# Fitting a minibinder to a Roadblock/LAMTOR2 domain

A surface that mixes oily and polar side chains poses a double problem: a binder must cover the hydrocarbon without stranding the polar groups away from water. This site, on a Roadblock/LAMTOR2 domain-containing protein from Simonsiella muelleri, combines leucines and isoleucines with threonines, histidines and glutamates. Every structure and effect described here is computed, and none rests on a binding measurement.

Target sequence: MSRFPKAIDILSQIQELEGAIIFNFSTKEILGKITREIDLTAVVDILSTTVKHHQNLICELELLDMIEQTLITSNSYYHITYIVPQFDNVAVHAVVSRYTMLPYTIKMLEDAVYSMR

Starting 78-residue minibinder: GPEDPEIVLEVIRAETGEVVLSSRIRIPADASPERIERAKKAARKLARSLAKLFYKIVSQEEGEEEGKFYIRVFVEPN

The binder presents its helix and its second strand to the target. Each variant is compared with the parent sequence, the best design up to that point. All substitutions are in the binder, and target residues are identified as such.

## K45N and F54L

Binder K45 lies against target H53, and F54 against target H79. Is predicted binding impaired by these helix substitutions?

Result: Yes, severely, and the variant has no reliable placement on the target. Shortening the lysine or removing the aromatic ring could cost contact with a histidine, but the effects cannot be separated.

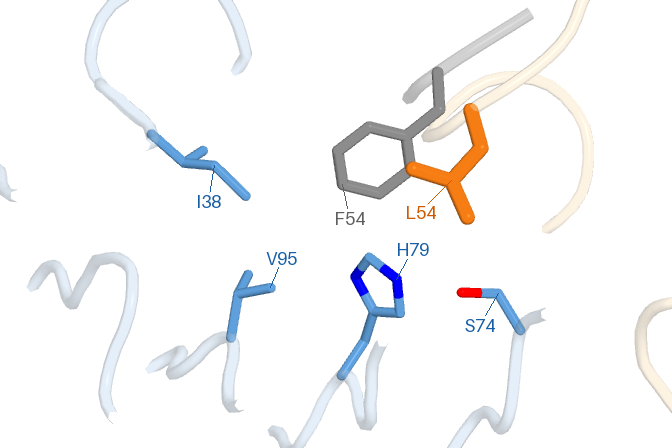
F54L near target I38, S74, H79 and V95, with the old side chain gray, the new one orange and target residues blue. Each close-up shows one of several predicted models, with close polar atoms joined by dashes; only those that persist from model to model count as bonds in the text.

## A14V and P33E

Neither A14, in a loop, nor P33, in the helix, makes steady contact with the target. Does replacing them reduce the modelled hold?

Result: No, it becomes firmer, and both substitutions enter the parent sequence. The new residues also lack steady contacts, so any effect is probably indirect. Binder S22 gains a backbone-to-backbone hydrogen bond with target T73, and L50 meets target I72, while L46 leaves target H53.

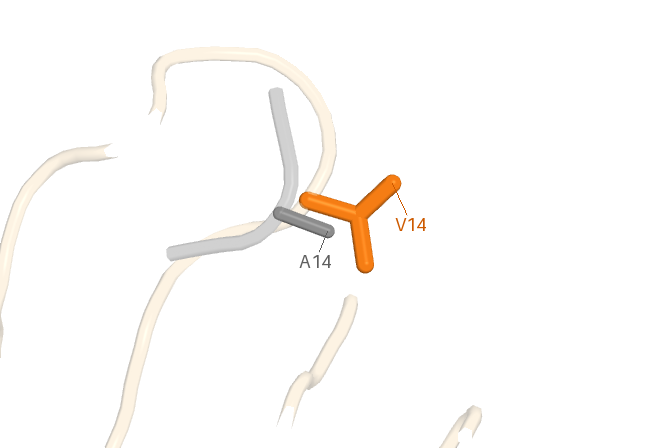
A14V, with no target residue close enough to draw.

## E18N and R35N

Loop residue E18 hydrogen-bonds to target N75, and helix residue R35 forms a salt bridge with target E62. Is a variant with asparagine at both positions expected to hold on more tightly?

Result: Seemingly not; it fares far worse and cannot be placed with confidence. Asparagine is shorter than either residue and uncharged, so one or both polar links may be lost.

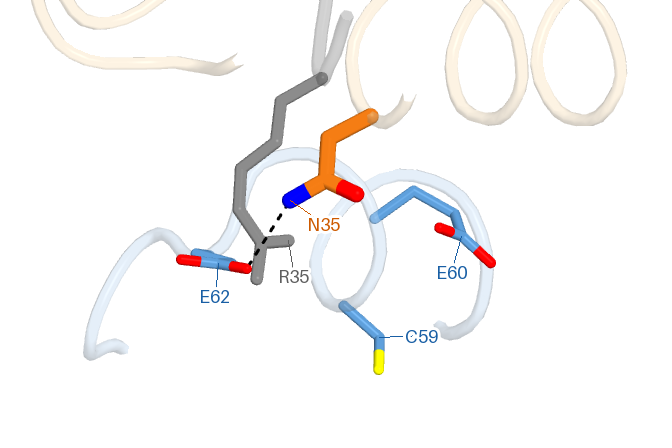
R35N beside target C59, E60 and E62.

## R38H and A43V

In the helix, R38 forms a salt bridge with target E60, and A43 rests against target L57. Is computed binding impaired by this pair?

Result: Yes, greatly, leaving no dependable model of the complex. Histidine lacks arginine's reach and steady charge, and valine may crowd the leucine. Either could be responsible.

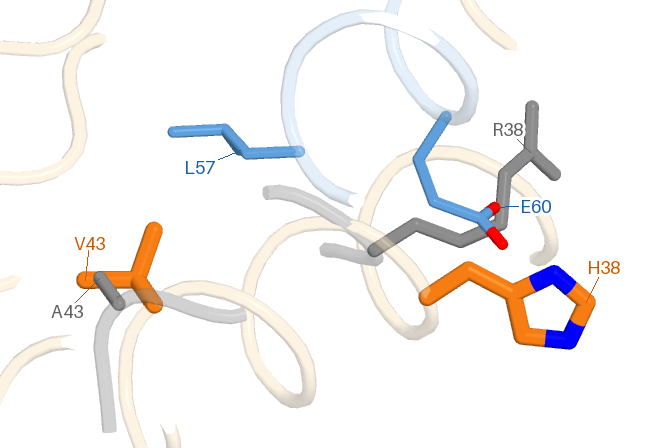
R38H and A43V with target L57 and E60.

## P28S and K45R

Loop residue P28 touches target L61 and L63, while K45 meets target H53. Do these substitutions reduce the predicted hold?

Result: Yes, sharply, and the binder's position becomes uncertain. Arginine preserves the charge, whereas serine gives up proline's rigidity and nonpolar ring. That makes P28S a plausible cause, though it is not tested alone.

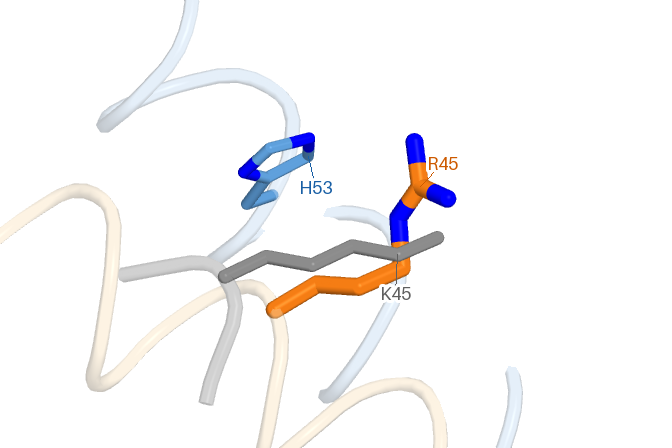
K45R next to target H53.

## A39V, K52G, F54P and Y70R

Helix residues A39, K52 and F54 touch target L61, I46 and H79, respectively. Y70, in the third strand, has no steady partner. Does this variant grip more tightly in the model?

Result: Seemingly not; it does far worse, with no credible docking. Glycine and proline both tend to destabilize helices, and valine adds bulk at the interface, so several explanations compete.

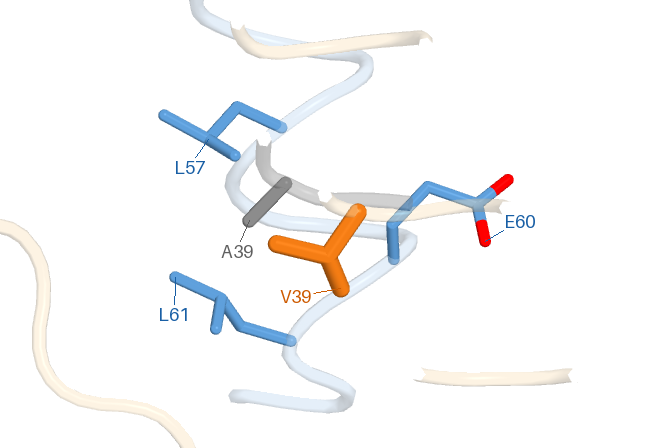
A39V among target L57, E60 and L61.

## S23I

S23, in the second strand, only grazes target L71 and I72. Is predicted binding impaired by isoleucine here?

Result: Yes, severely, and no trustworthy complex emerges. The target neighbours are hydrophobic, but a branched side chain may fit poorly where the strands approach, and it removes a hydroxyl that could bond to the target's backbone.

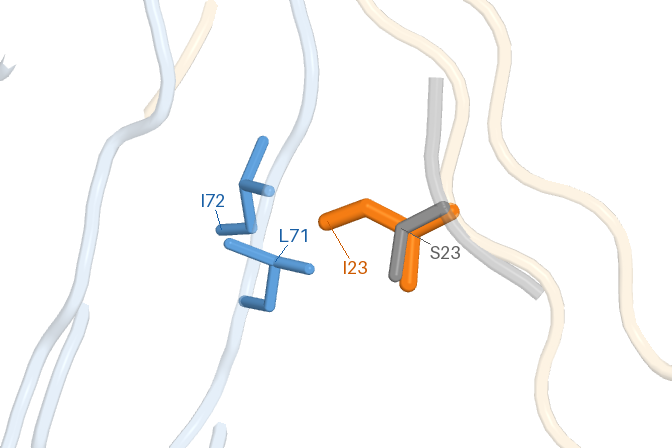
S23I laid onto the earlier design's pose, with target L71 and I72.

## A43I and L53Y

A43 touches target L57, and L53 nestles among target V43, I46 and L47. Do larger helix residues here reduce the expected hold?

Result: Yes, drastically, with no reliable binding arrangement. Tyrosine brings a broad ring and a hydroxyl to an aliphatic patch, while isoleucine, like valine earlier, may overfill position 43.

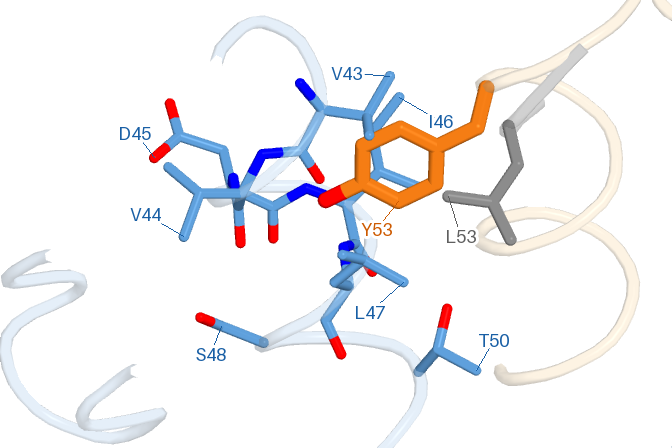
L53Y laid onto the earlier design's pose, near target V43, I46, L47 and T50.

## A31V

Loop residue A31 has no steady target contact. Is the A31V variant predicted to hold on more tightly?

Result: Seemingly yes, and it becomes the parent sequence. V31 reaches target L61, suggesting that its extra methyl groups cover exposed hydrocarbon. Elsewhere, binder L46 regains target H53, F54 replaces L50 against target I72, P28 leaves target L61, and the S22 backbone bond drops out.

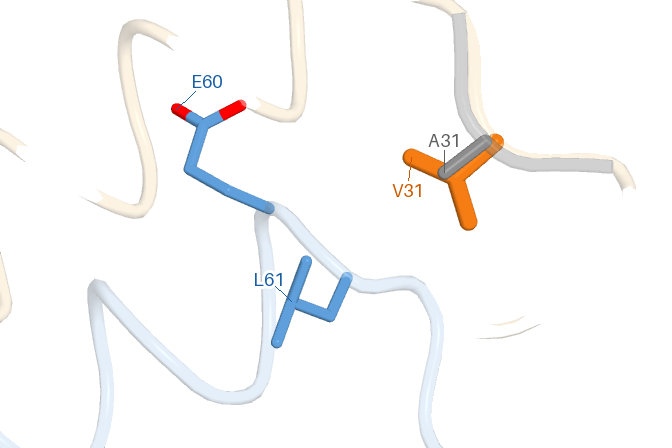
A31V near target E60 and L61, with the old binder laid onto the new pose.

## S23I and E62Y

In this parent sequence, neither S23 nor the binder's own helix residue E62 steadily touches the target. Is modelled binding impaired by replacing both?

Result: Yes, impaired. Neither new residue gains a steady partner, so the contacts do not explain the decline, although it agrees with the earlier S23I outcome.

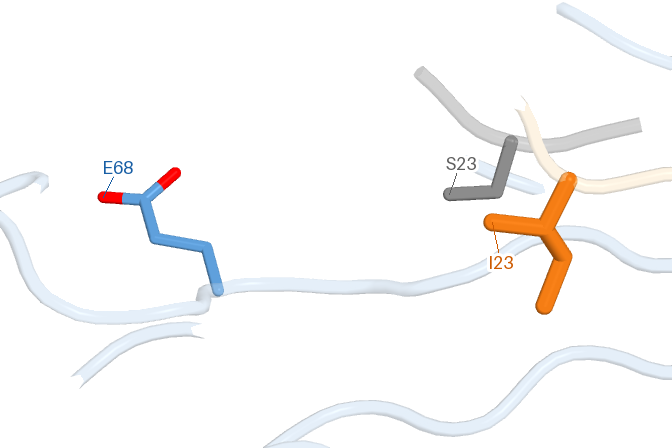
S23I with target E68.

## K52E and F69Y

Helix residue K52 brushes target I46, and F69, in the third strand, makes no steady contact. Do these substitutions reduce the computed hold?

Result: No, it is about the same, and the parent sequence stays. E52 still skims target I46, Y69 gains no partner, and binder L50 returns to target I72. Position 52 appears peripheral enough to tolerate a charge reversal.

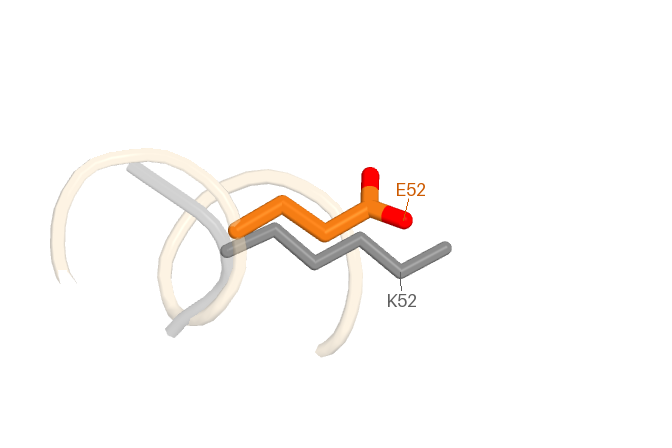
K52E, with no target residue near enough to show.

## S23I and K45E

S23 has no steady partner, while K45 lies against target H53. Is this variant expected to hold on more tightly?

Result: Seemingly not; its grip loosens. E45 keeps the histidine contact, I23 finds no partner, and binder K52 settles against target I46. Given its history, S23I is the likelier culprit.

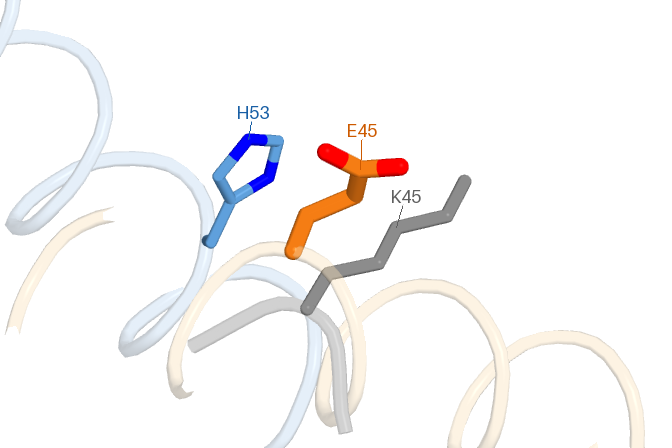
K45E beside target H53.

## A39L

Helix residue A39 sits against target L61. Is predicted binding impaired by a leucine in its place?

Result: Yes, severely, and the binder cannot be positioned reliably. This single substitution suggests that alanine already fills the available room. A larger side chain probably forces the helix away, which also fits the variant containing A39V.

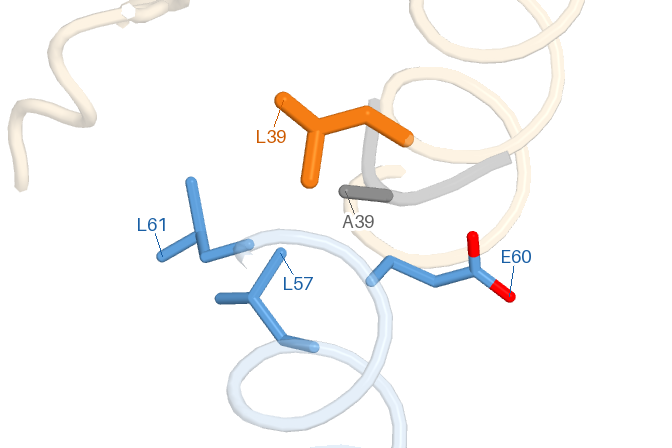
A39L facing target L57, E60 and L61.

## K56E and Q60N

Helix residues K56 and Q60 both lack steady target contacts. Does replacing them reduce the modelled hold?

Result: No, it becomes firmer, and both are carried forward. E56 touches target I46, presumably through its methylene groups, while N60 has no steady partner. Binder I7, L50 and L53 gain contact with target L61, I72 and V43, respectively, and F54 leaves target I72 and H79. A reseated helix could explain the gain, but neither substitution can be credited alone.

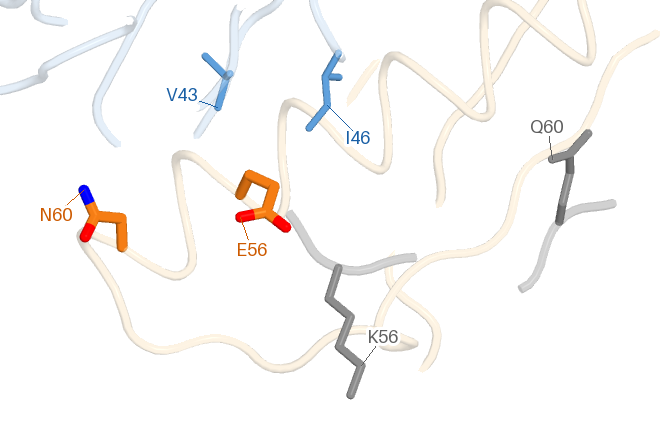
K56E and Q60N with target V43 and I46, the old binder laid onto the new pose.

## V8N and S23I

Neither V8, in the first strand, nor S23 steadily touches the target. Is this variant predicted to grip more tightly?

Result: Seemingly not; its grip loosens greatly. The new residues make no steady contacts, and binder F54 shifts from target S74 to I72. Asparagine suits strands less well than valine and may unsettle the fold, adding to the apparent cost of S23I.

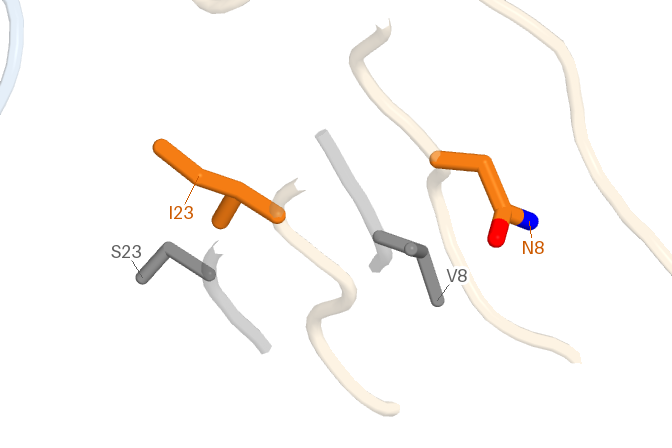
S23I and V8N, with no target residue within drawing range.

## A42V and S49P

In the helix, A42 rests against target N56 and L57, and S49 hydrogen-bonds to target T50. Is computed binding impaired by these substitutions?

Result: Yes, heavily, and no convincing complex forms in the model. Proline removes the hydroxyl and can kink the helix, while valine may crowd the interface. Either could suffice.

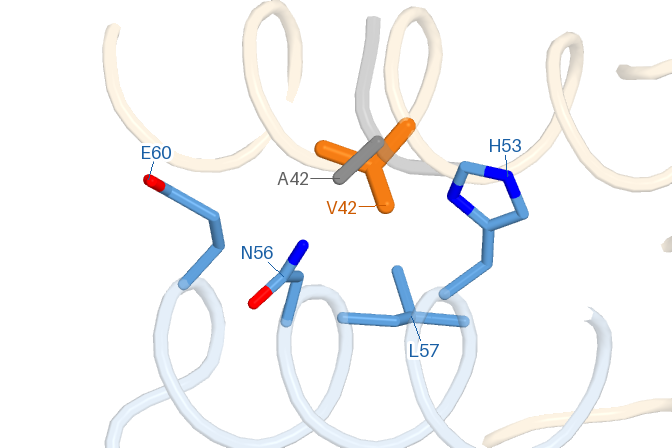
A42V amid target H53, N56, L57 and E60.

## K45E, L50A, K52E and F69Y

Binder K45 touches target H53, L50 touches target T50 and I72, and K52 touches target I46. F69 has no steady partner. Does this combination reduce the predicted hold?

Result: No, it becomes firmer, and all four enter the parent sequence. E45 keeps target H53, A50 and E52 only brush their old partners, and Y69 still has none. Binder S23 gains target I72, and E56 gains target V43.

K52E and F69Y were roughly neutral in an earlier parent sequence, which points tentatively to the other two. Alanine might let the surfaces settle closer, or glutamate might suit the histidine better than lysine does.

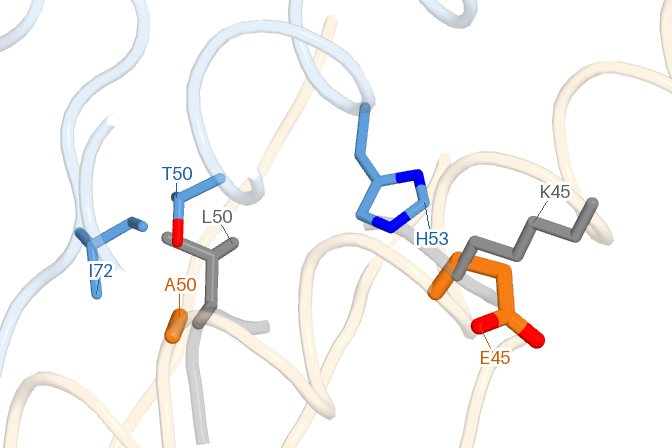
L50A and K45E with target T50, H53 and I72.

## E62Y

The binder's E62 makes no steady target contact. Is the E62Y variant expected to hold on more tightly?

Result: Seemingly not; its grip loosens greatly, although Y62 also has no steady partner. Binder R35 gains contacts with target C59 and E60, and F54 with target H79. However, I7 leaves target L61, L21 leaves target S74, and S22 loses its backbone bond to target T73, which the parent sequence had recovered. The contacts do not reveal how tyrosine causes this shift.

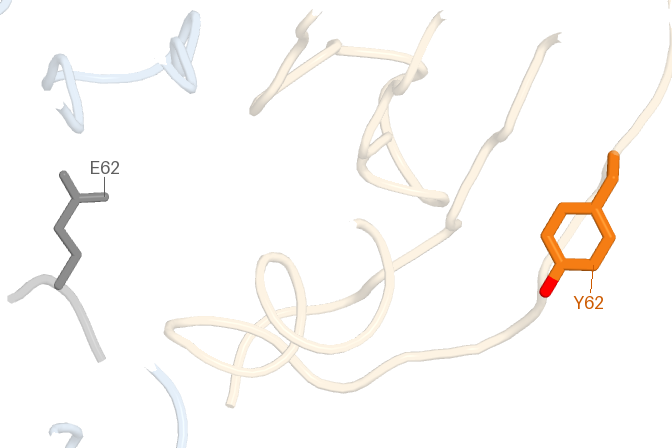
E62Y with the old binder laid onto the new pose, and no target residue close enough to draw.

## The resulting design

The best design carries A14V, A31V, P33E, K45E, L50A, K52E, K56E, Q60N and F69Y. It is predicted to bind far better than the starting design, with a confidently modelled interface.

Final sequence: GPEDPEIVLEVIRVETGEVVLSSRIRIPADVSEERIERAKKAARELARSAAELFYEIVSNEEGEEEGKYYIRVFVEPN

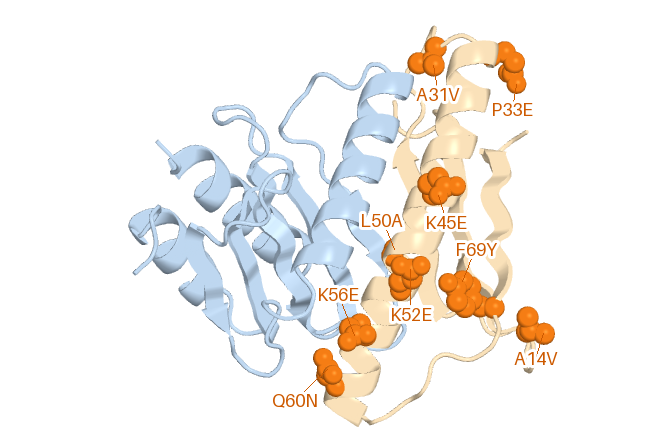
The whole final complex, with the target pale blue, the binder pale orange and side chains that differ from the start as orange spheres.

## What this target wants

The predictions favor nonpolar cover matched to the space available. Binder I7, I27 and V31 gather around target L61, I25 meets target L57, L46 lies across target T50, H53 and H54, and L53 covers target V43, I46 and L47. On the same helix, they favor alanine at 39 and probably at 42 and 43, where larger residues appear only in combinations.

The favored polar links are binder R35 and R38 to target E60 and E62, R26 to target E68, E18 to target N75, and S49 to target T50. Along the strand, S22 bonds backbone to backbone with target T73, and S23 bonds to the backbone of target L71. Glutamate is compatible with binder positions 45, 52 and 56.

The predictions argue against leucine at 39, isoleucine at 23, tyrosine at binder position 62 and, less directly, proline or glycine within the helix's binding face. Extra hydrophobic bulk looks useful where there is room, as at position 31, and costly where the surfaces already meet.